# Substitutions in a nanobody designed against a zebrafish Ig-like domain

The target is the Ig-like domain of leucine-rich repeat and fibronectin type III domain-containing protein 1-like protein from Danio rerio.

Target sequence: PPVITRKSPKTFAMEGQPTSLKCKANGDPDPDVHWISPEGRLIANTSRTLSFSNGSLEINITSLKDTGIFTCIASNAAGESTGTVELVVS

Starting nanobody, numbered sequentially like the target: EVQLQASGGGLVQAGGSLRLSCAASRSLFSSIYMGWYRQAPGKQRELVASIVGRHLTFYPDSVKGRFAISRDNAENTVYLQMNSLKPEDTAVYYCNTVFVTRGEFWGQGTQVTVSS

Predicted structure:
């Protein structure tokens, strides 16, 4: 089953600038990582946001509305784990 | 290819209840995200419930306490129980799910109309 390791739980960003959130997971098999917005939406790849299976979420143009607690979910055939990363935009 | 079939909409009086169903053509054991969204005429599609992994649920304040999302893996179906319905809940409701390694899939919408 996956075990999440992650960077600092609180990340600071400037409105209009790019931001990267990281949620690293270990497991056998290697887990996939997906990101969930503070409102509970699955974050899809768009021109503004890119969610990578290796645990990176890149926000190309950060908005004040992005402030909140993001959830990452790491999953493989053995199960899943969730973690949180707080983003504060100013 | 995964197909999702949303059903259960209809006309209901304010204060009433409906249960929406989203049946999947593939086992939901590998699903890591399920969501219900709605879109009223002239408005953007908005999330009304999601379940992440096995237990983590999300609801916007406008429906919290009234709507409940659940999954039944034996029937490959995701449900949205809607109670204490209000006219502002009138919309087309859509479901989606994400499967490990297969990505995101959406169902067709089902109309919910709440009369006063």
């Amino acid at each position: 089953p996956p075990v999440i390791t992650r960077k600092s739980p609180k990340t600071f960003a400037m409105e209009g600038q790019p931001t990267s959130l990281k949620c690293k997971a270990n497991g056998d098999p290697d887990p996939d990582v997906h990101w969930i917005s503070p409102e509970g939406r699955l974050i899809a790849n768009t021109s503004r946001t890119l969610s990578f299976s290796n645990g990176s979420l890149e926000i190309n143009i950060t908005s004040l509305k992005d402030t909140g607690i993001f959830t990452c979910i790491a999953s493989n055939a053995a199960g899943e784990s969730t973690g949180t990363v707080e983003l504060v935009v100013s | 290819e995964v197909q999702l079939q949303a059903s259960g909409g209809g006309l209901v009086q304010a204060g009433g209840s409906l249960r929406l169903s989203c049946a999947a053509s593939r086992s939901l054991f590998s699903s890591i995200y399920m969501g219900w969204y709605r879109q009223a005429p002239g408005k953007q599609r908005e999330l009304v419930a999601s379940i992440v992994g096995r237990h983590l649920t999300f609801y916007p304040d406008s429906v919290k306490g009234r709507f409940a999302i659940s999954r039944d893996n034996a029937e490959n179906t995701v449900y949205l129980q809607m109670n204490s319905l209000k006219p502002e809940d009138t919309a087309v409701y859509y479901c989606n799910t994400v499967f490990v390694t297969r990505g995101e899939f959406w169902g067709q919408g089902t109309q919910v109309t709440v009369s006063s």

All structures and effects on binding are a computational model's estimates, presumably reasonable but never measured.

(1) The first variant is Y33R/R54Y. In the binder, Y33 of CDR1 lies against target I36, R41 and L42 and hydrogen-bonds to the target G40 backbone, while R54 of CDR2 bonds through its backbone to target E80. The pair is predicted to render the binder far less potent. No reliable binding mode emerges, perhaps because arginine replaces a well-packed ring with a positive charge beside target R41. The starting design remains the parent sequence, which changes only when a variant improves on it.

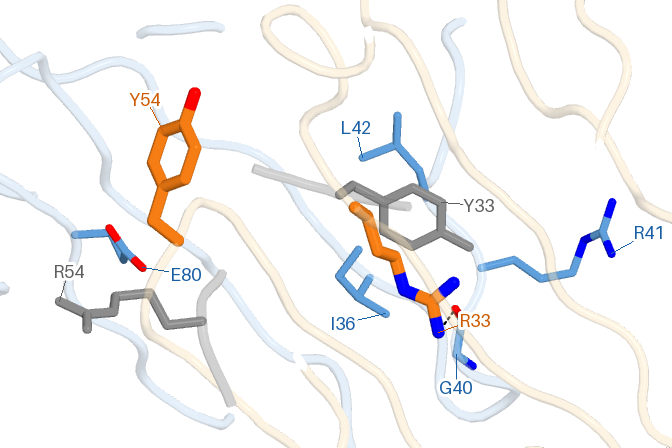
Y33R/R54Y, with old side chains in gray, new ones in orange, and target I36, G40, R41, L42 and E80 in blue. These views use one predicted model apiece and draw its polar contacts as dashes; only those that persist from model to model count as bonds in the text.

(2) Y33D/V52D replaces the same tyrosine along with V52 of CDR2, which rests on target I36 and I73. The predicted verdict on binding is much worse. The complex cannot be modelled with confidence; burying carboxylates against these isoleucines is probably costly.

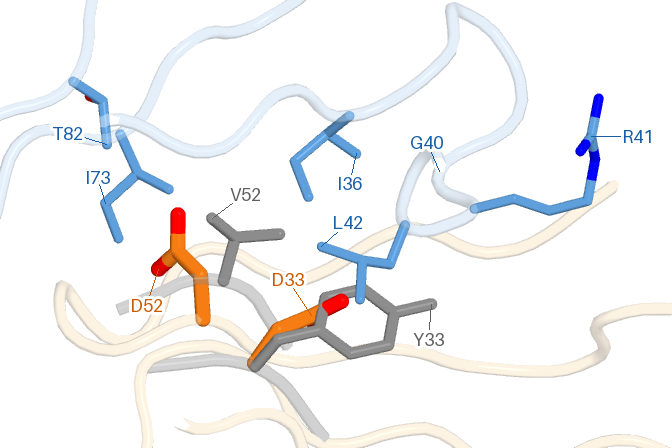
Y33D/V52D laid onto the parent's pose, near target I36, R41, L42 and I73.

(3) Y33L/V52L puts leucine at both of these positions bordering target I36. The variant is dropped, as it is expected to bind far worse. Its placement is again uncertain, suggesting that hydrophobicity alone cannot replace the original shapes or the tyrosine's hydrogen bond.

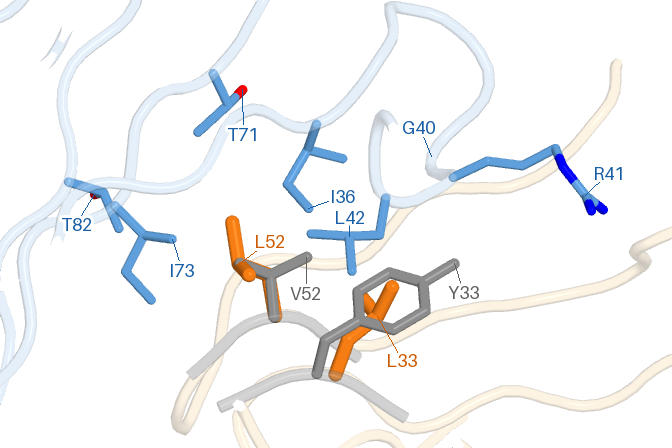
Y33L/V52L near target I36, G40, L42 and I73.

(4) F99Y/V100N alters CDR3, where F99 has no persistent target contact and V100 only grazes target D32 and S75. When it is introduced into the parent sequence, predicted binding improves, and both substitutions are carried forward. N100 settles against target S75, a plausible neighbour for a polar amide. Y99 makes no stable contact, although an indirect contribution remains possible.

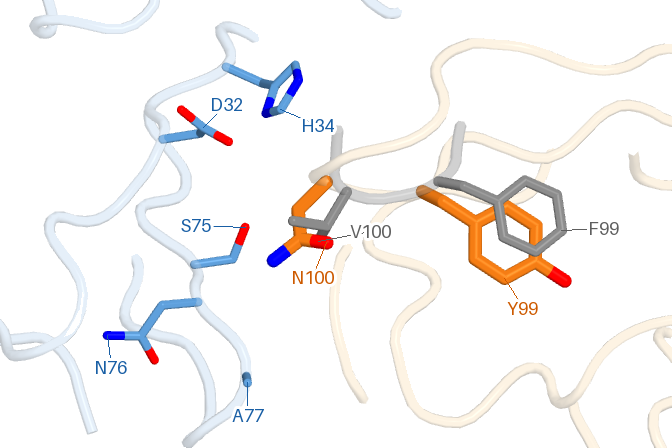
F99Y/V100N near target D32, H34 and S75.

(5) Y33R/N100Q/T101N changes the tyrosine, the asparagine beside target S75, and T101, which brushes target D32. For predicted binding, the combination is strongly detrimental. R33 keeps the hydrogen bond to target G40 but loses the ring's packing, and Q100 and N101 make only glancing contacts. That bond alone appears insufficient at position 33.

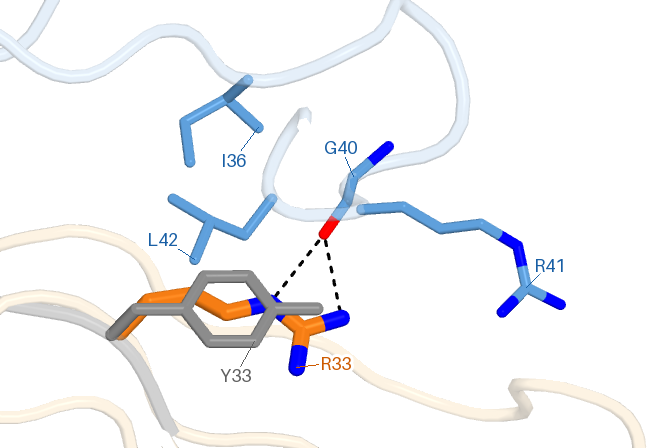
Y33R among target I36, G40, R41 and L42.

(6) L56S/N100W replaces a CDR2 leucine resting on target T71 and the asparagine against target S75. It renders the binder far less potent in the prediction. W100 hydrogen-bonds to target D32 and the S75 backbone and also covers N76 and A77, while S56 loses contact. Either the lost leucine packing outweighs these additions, or tryptophan carries a cost that the contacts do not show.

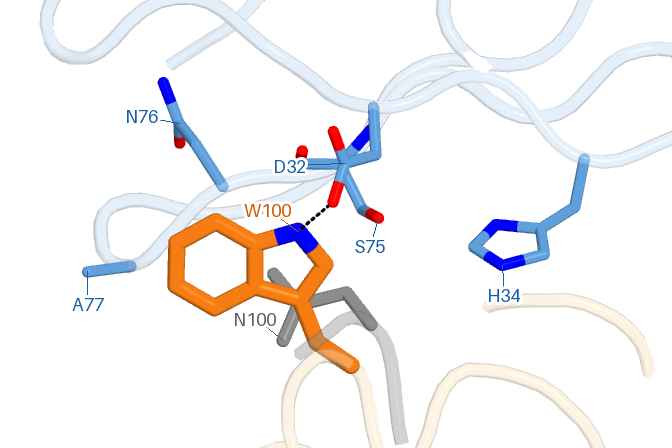
N100W beside target D32, S75, N76 and A77.

(7) V98A/N100T changes the CDR3 residues lying against target L42 and S75, respectively. The computed verdict is improved binding, and this becomes the parent sequence. A98 now only skims target L42 and T100 skims target H34, while binder E104 comes to rest on L42. Smaller side chains may let the loop settle more favorably.

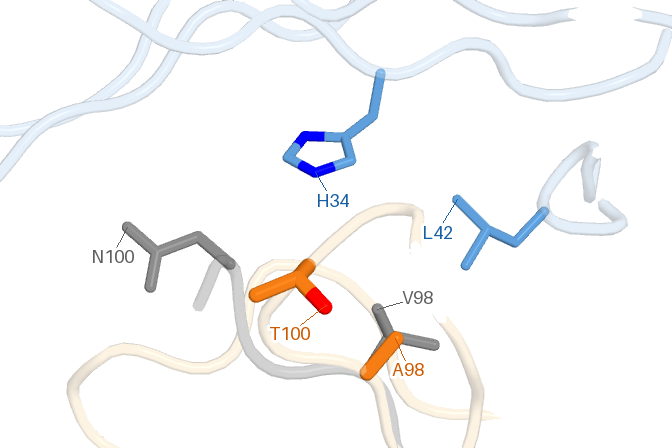
V98A/N100T near target H34 and L42, with the old binder laid onto the new pose.

(8) G53I/L56K/Y99N changes residues in marginal contact: G53 with target I73 and E80, L56 with target T71, and Y99, by now, with target H34. The variant is discarded, with far weaker binding predicted. I53 and K56 press more closely on their neighbours and N99 grazes target L42 and A44, but the binder R54 backbone loses its bond to target E80. Bulk at position 53 may displace the adjacent backbone.

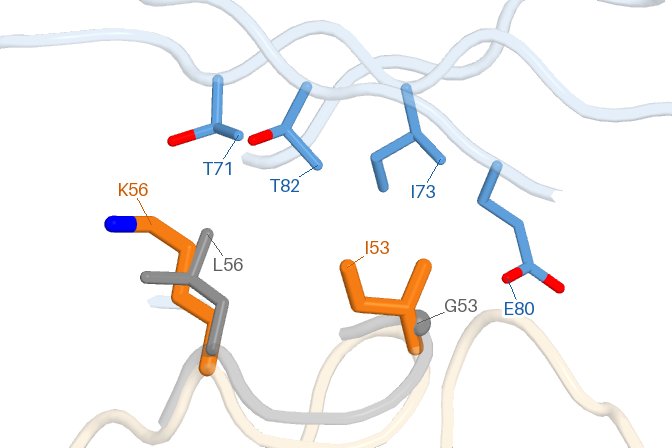
G53I/L56K near target T71, I73 and E80.

(9) R54Q/L56M/F58Y varies CDR2, where R54 bonds to target E80, L56 brushes target T71, and F58 covers target I36, E39 and G40. When these enter the parent sequence, modelled binding declines. Q54 preserves the backbone bond, M56 meets target T71, and Y58 keeps its packing while hydrogen-bonding to that threonine. The contacts do not explain the decline.

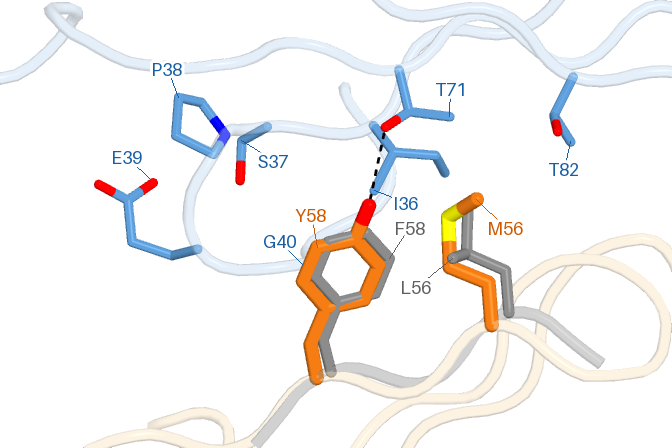
L56M/F58Y near target I36, E39, G40 and T71.

(10) Y33M/E104M replaces the CDR1 tyrosine and a CDR3 glutamate, both in contact with target L42. For binding, the pair is predicted to be highly detrimental. Both methionines reach L42, but M33 lacks the contact with target I36 and the bond to target G40, which are the likelier sources of the loss.

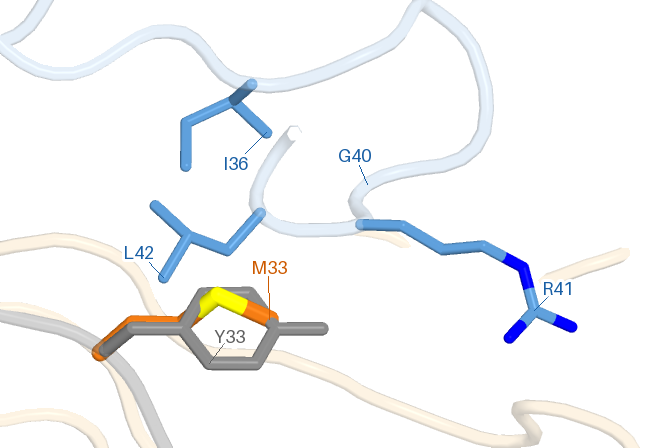
Y33M among target I36, G40, R41 and L42.

(11) V52L/R54L/T101E alters the valine on target I36 and I73, the arginine bonded to target E80, and a threonine now without lasting contact. It is expected to render the binder much less potent. L52 retains both isoleucine contacts and E101 stays free, but L54 loses the backbone bond. A shift of CDR2 along the target's strands could be responsible.

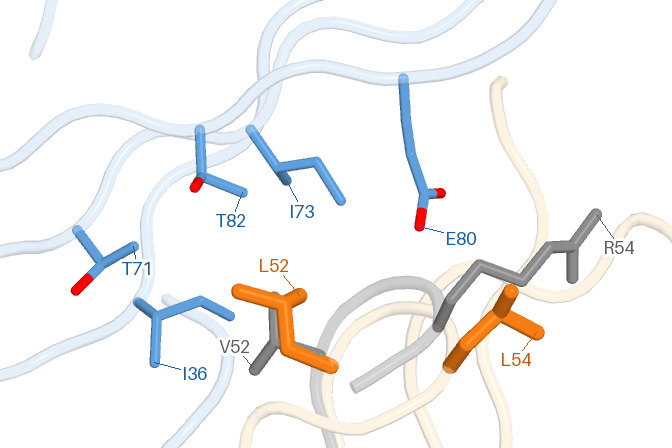
V52L/R54L near target I36, I73 and E80.

(12) L28I/T100V/T101S changes L28 of CDR1 and T101, neither in regular contact, and T100, which skims target H34. The predicted verdict is better binding, and all three are carried forward. V100 forms a backbone-to-backbone hydrogen bond with target N45, to which S101 also bonds. In CDR2, R54 now lies against target E80 and the H55 backbone bonds to it, while some packing on target I36, E39 and R41 is lost. The starting design had V100 without the N45 bond, so the gain probably reflects a repositioning that depends on several residues.

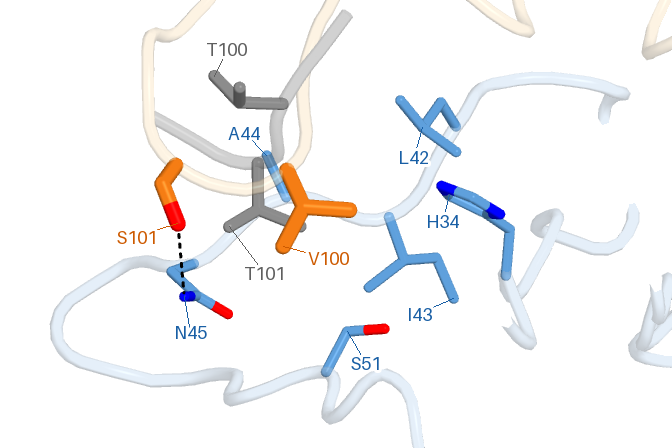
T100V/T101S near target H34, L42 and N45, with the old binder laid onto the new pose.

(13) R54L/L56V/F58Y replaces the arginine against target E80, the loosely engaged L56, and F58, now on target I36, G40 and T71. The variant is set aside, with far poorer computed binding. V56 reaches target I73 and binder Y37 bonds to target R41, but L54 keeps only its backbone bond and Y58 leaves I36 and T71. The packing lost at positions 54 and 58 may outweigh the additions.

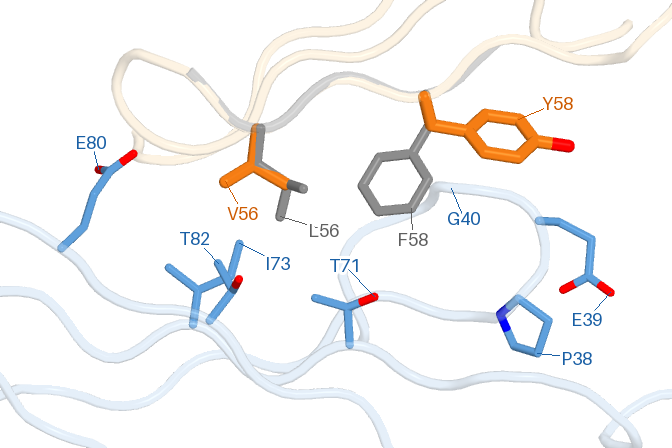
L56V/F58Y near target E39, G40, T71 and I73.

(14) I32W/S50Q enlarges binder I32, which sits against target H34 and I73, and binder S50, which hydrogen-bonds to the target G40 backbone. When the pair is introduced, predicted binding declines sharply. No dependable arrangement is found, possibly because one or both sites lack room for a larger side chain.

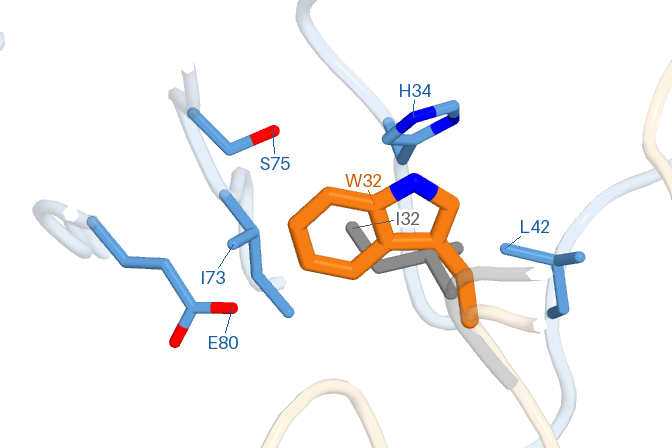
I32W near target H34, L42 and I73.

(15) Y33F/F58H changes the binder's rings flanking target G40, where Y33 supplies a hydrogen bond and F58 supplies packing. For modelled binding, this is detrimental. F33 still lies against target R41 and L42 but has no hydroxyl to offer, and H58 retains only G40. The penalty is milder than in the other variants replacing Y33, consistent with some value in the ring itself.

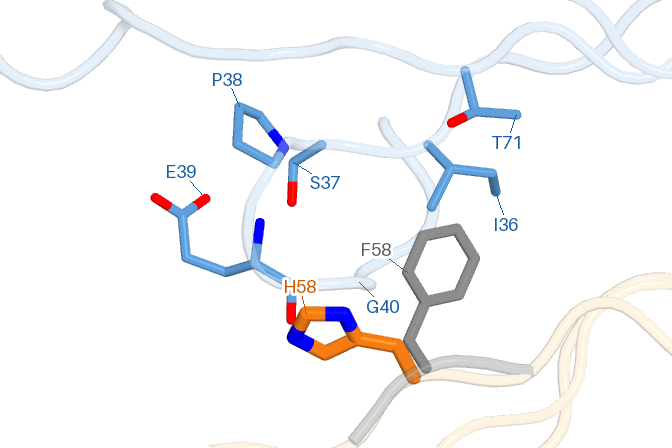
F58H near target I36, G40 and T71.

(16) F58S/S101N replaces the ring on target I36, G40 and T71 and the serine bonded to target N45. It renders the binder far less potent, according to the prediction. N101 maintains the bond, whereas S58 scarcely reaches target E39 and G40, making the missing aromatic surface the likelier cause.

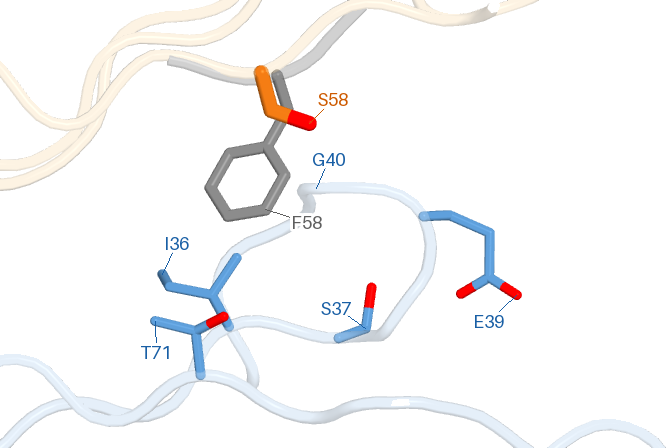
F58S near target I36, E39, G40 and T71.

(17) I28L/Y99F restores two starting residues; I28 has no consistent contact, and Y99 only brushes target L42 and A44. The computed verdict is much worse binding. Neither replacement engages the target, yet binder V100 loses its bond to target N45, and target E80 loses the H55 bond and R54 packing. Contacts given up in variant 12 return, suggesting that I28, Y99 or both indirectly support the newer binding geometry.

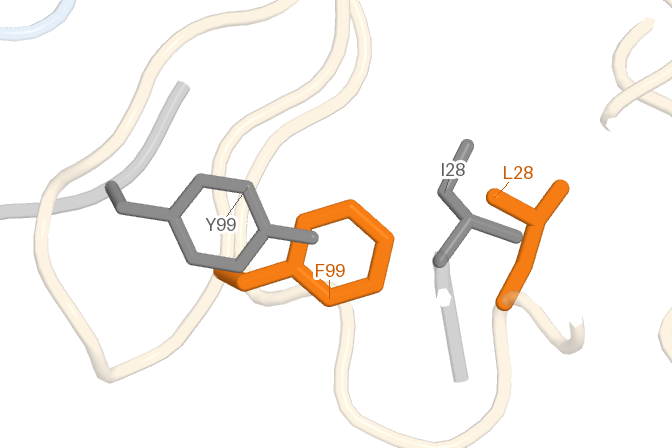
I28L/Y99F, with the old binder laid onto the new pose and no target residue near enough to draw.

(18) Y33E/G53K/F58L replaces both rings around target G40 and the glycine near target I73 and E80. The variant is dropped, since its predicted binding is far weaker. It has no trustworthy placement, plausibly because aromatic packing is removed while a long side chain crowds CDR2.

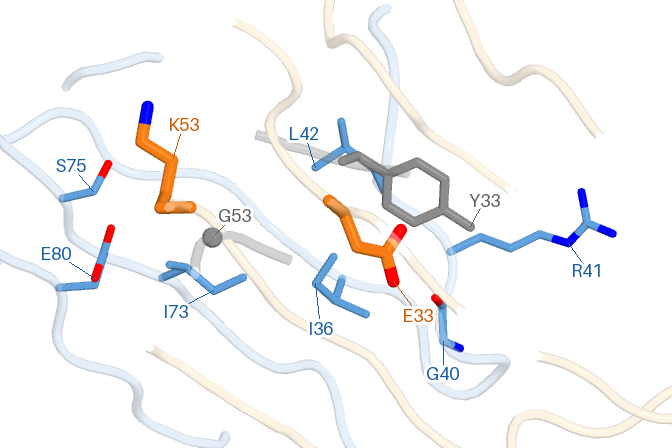
Y33E/G53K near target G40, R41, I73 and E80.

(19) V52I/V100P changes the valine on target I36 and I73 and the valine whose backbone bonds to target N45. When these enter the parent sequence, expected binding falls steeply. Both positions keep their contacts and P100 adds packing against target H34 and L42, but binder Y33 loses its bond to target G40. Extra bulk or a stiffer loop may pull the tyrosine out of alignment.

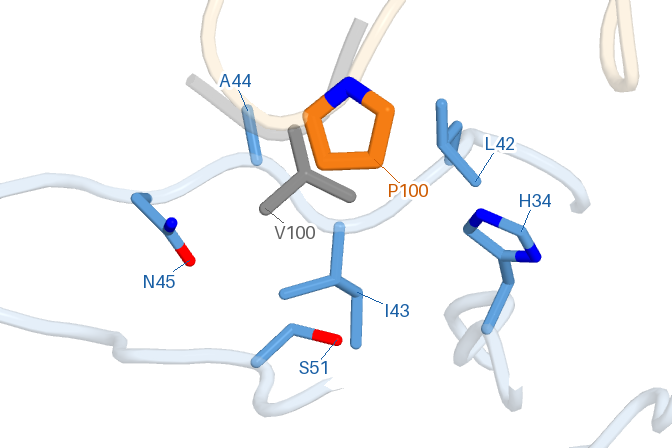
V100P near target H34, L42 and N45.

The best design is variant 12, which differs from the start by L28I/V98A/F99Y/T101S, position 100 having returned to valine. It is predicted to bind far better than the starting design, and its interface is modelled with confidence.

Final sequence: EVQLQASGGGLVQAGGSLRLSCAASRSIFSSIYMGWYRQAPGKQRELVASIVGRHLTFYPDSVKGRFAISRDNAENTVYLQMNSLKPEDTAVYYCNTAYVSRGEFWGQGTQVTVSS

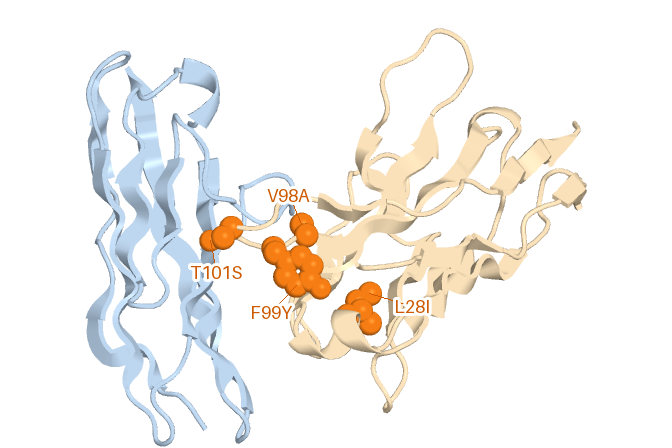
The final complex, with the target in pale blue, the binder in pale orange, and side chains that differ from the start as orange spheres.

The predictions favor a binder that grips the target's G40–L42 loop with aromatic packing and hydrogen bonds to its backbone. Binder Y33 supplies both, the small S50 also bonds to target G40, and F58 spans target I36, G40 and T71. Around them, framework Y37 and L47 rest on target R41 and G40, A98 meets target L42, and E104 forms a salt bridge with target R41.

On the target's strands, the favored side chains are compact and hydrophobic: binder I32 against target H34 and I73, and V52 against target I36 and I73. The favored CDR2 keeps G53 and offers the R54 and H55 backbones to target E80. In CDR3, the V100 backbone and the small, polar S101 engage target N45, apparently with indirect help from binder I28, Y99 or both.

The predictions disfavor variants that replace Y33, V52, R54, L56 or F58, or that enlarge positions 32, 50 or 53, although none of these substitutions is tested alone. Added contacts are a poor guide by themselves, particularly when they come at the expense of the hydrogen bonds to target G40 or E80.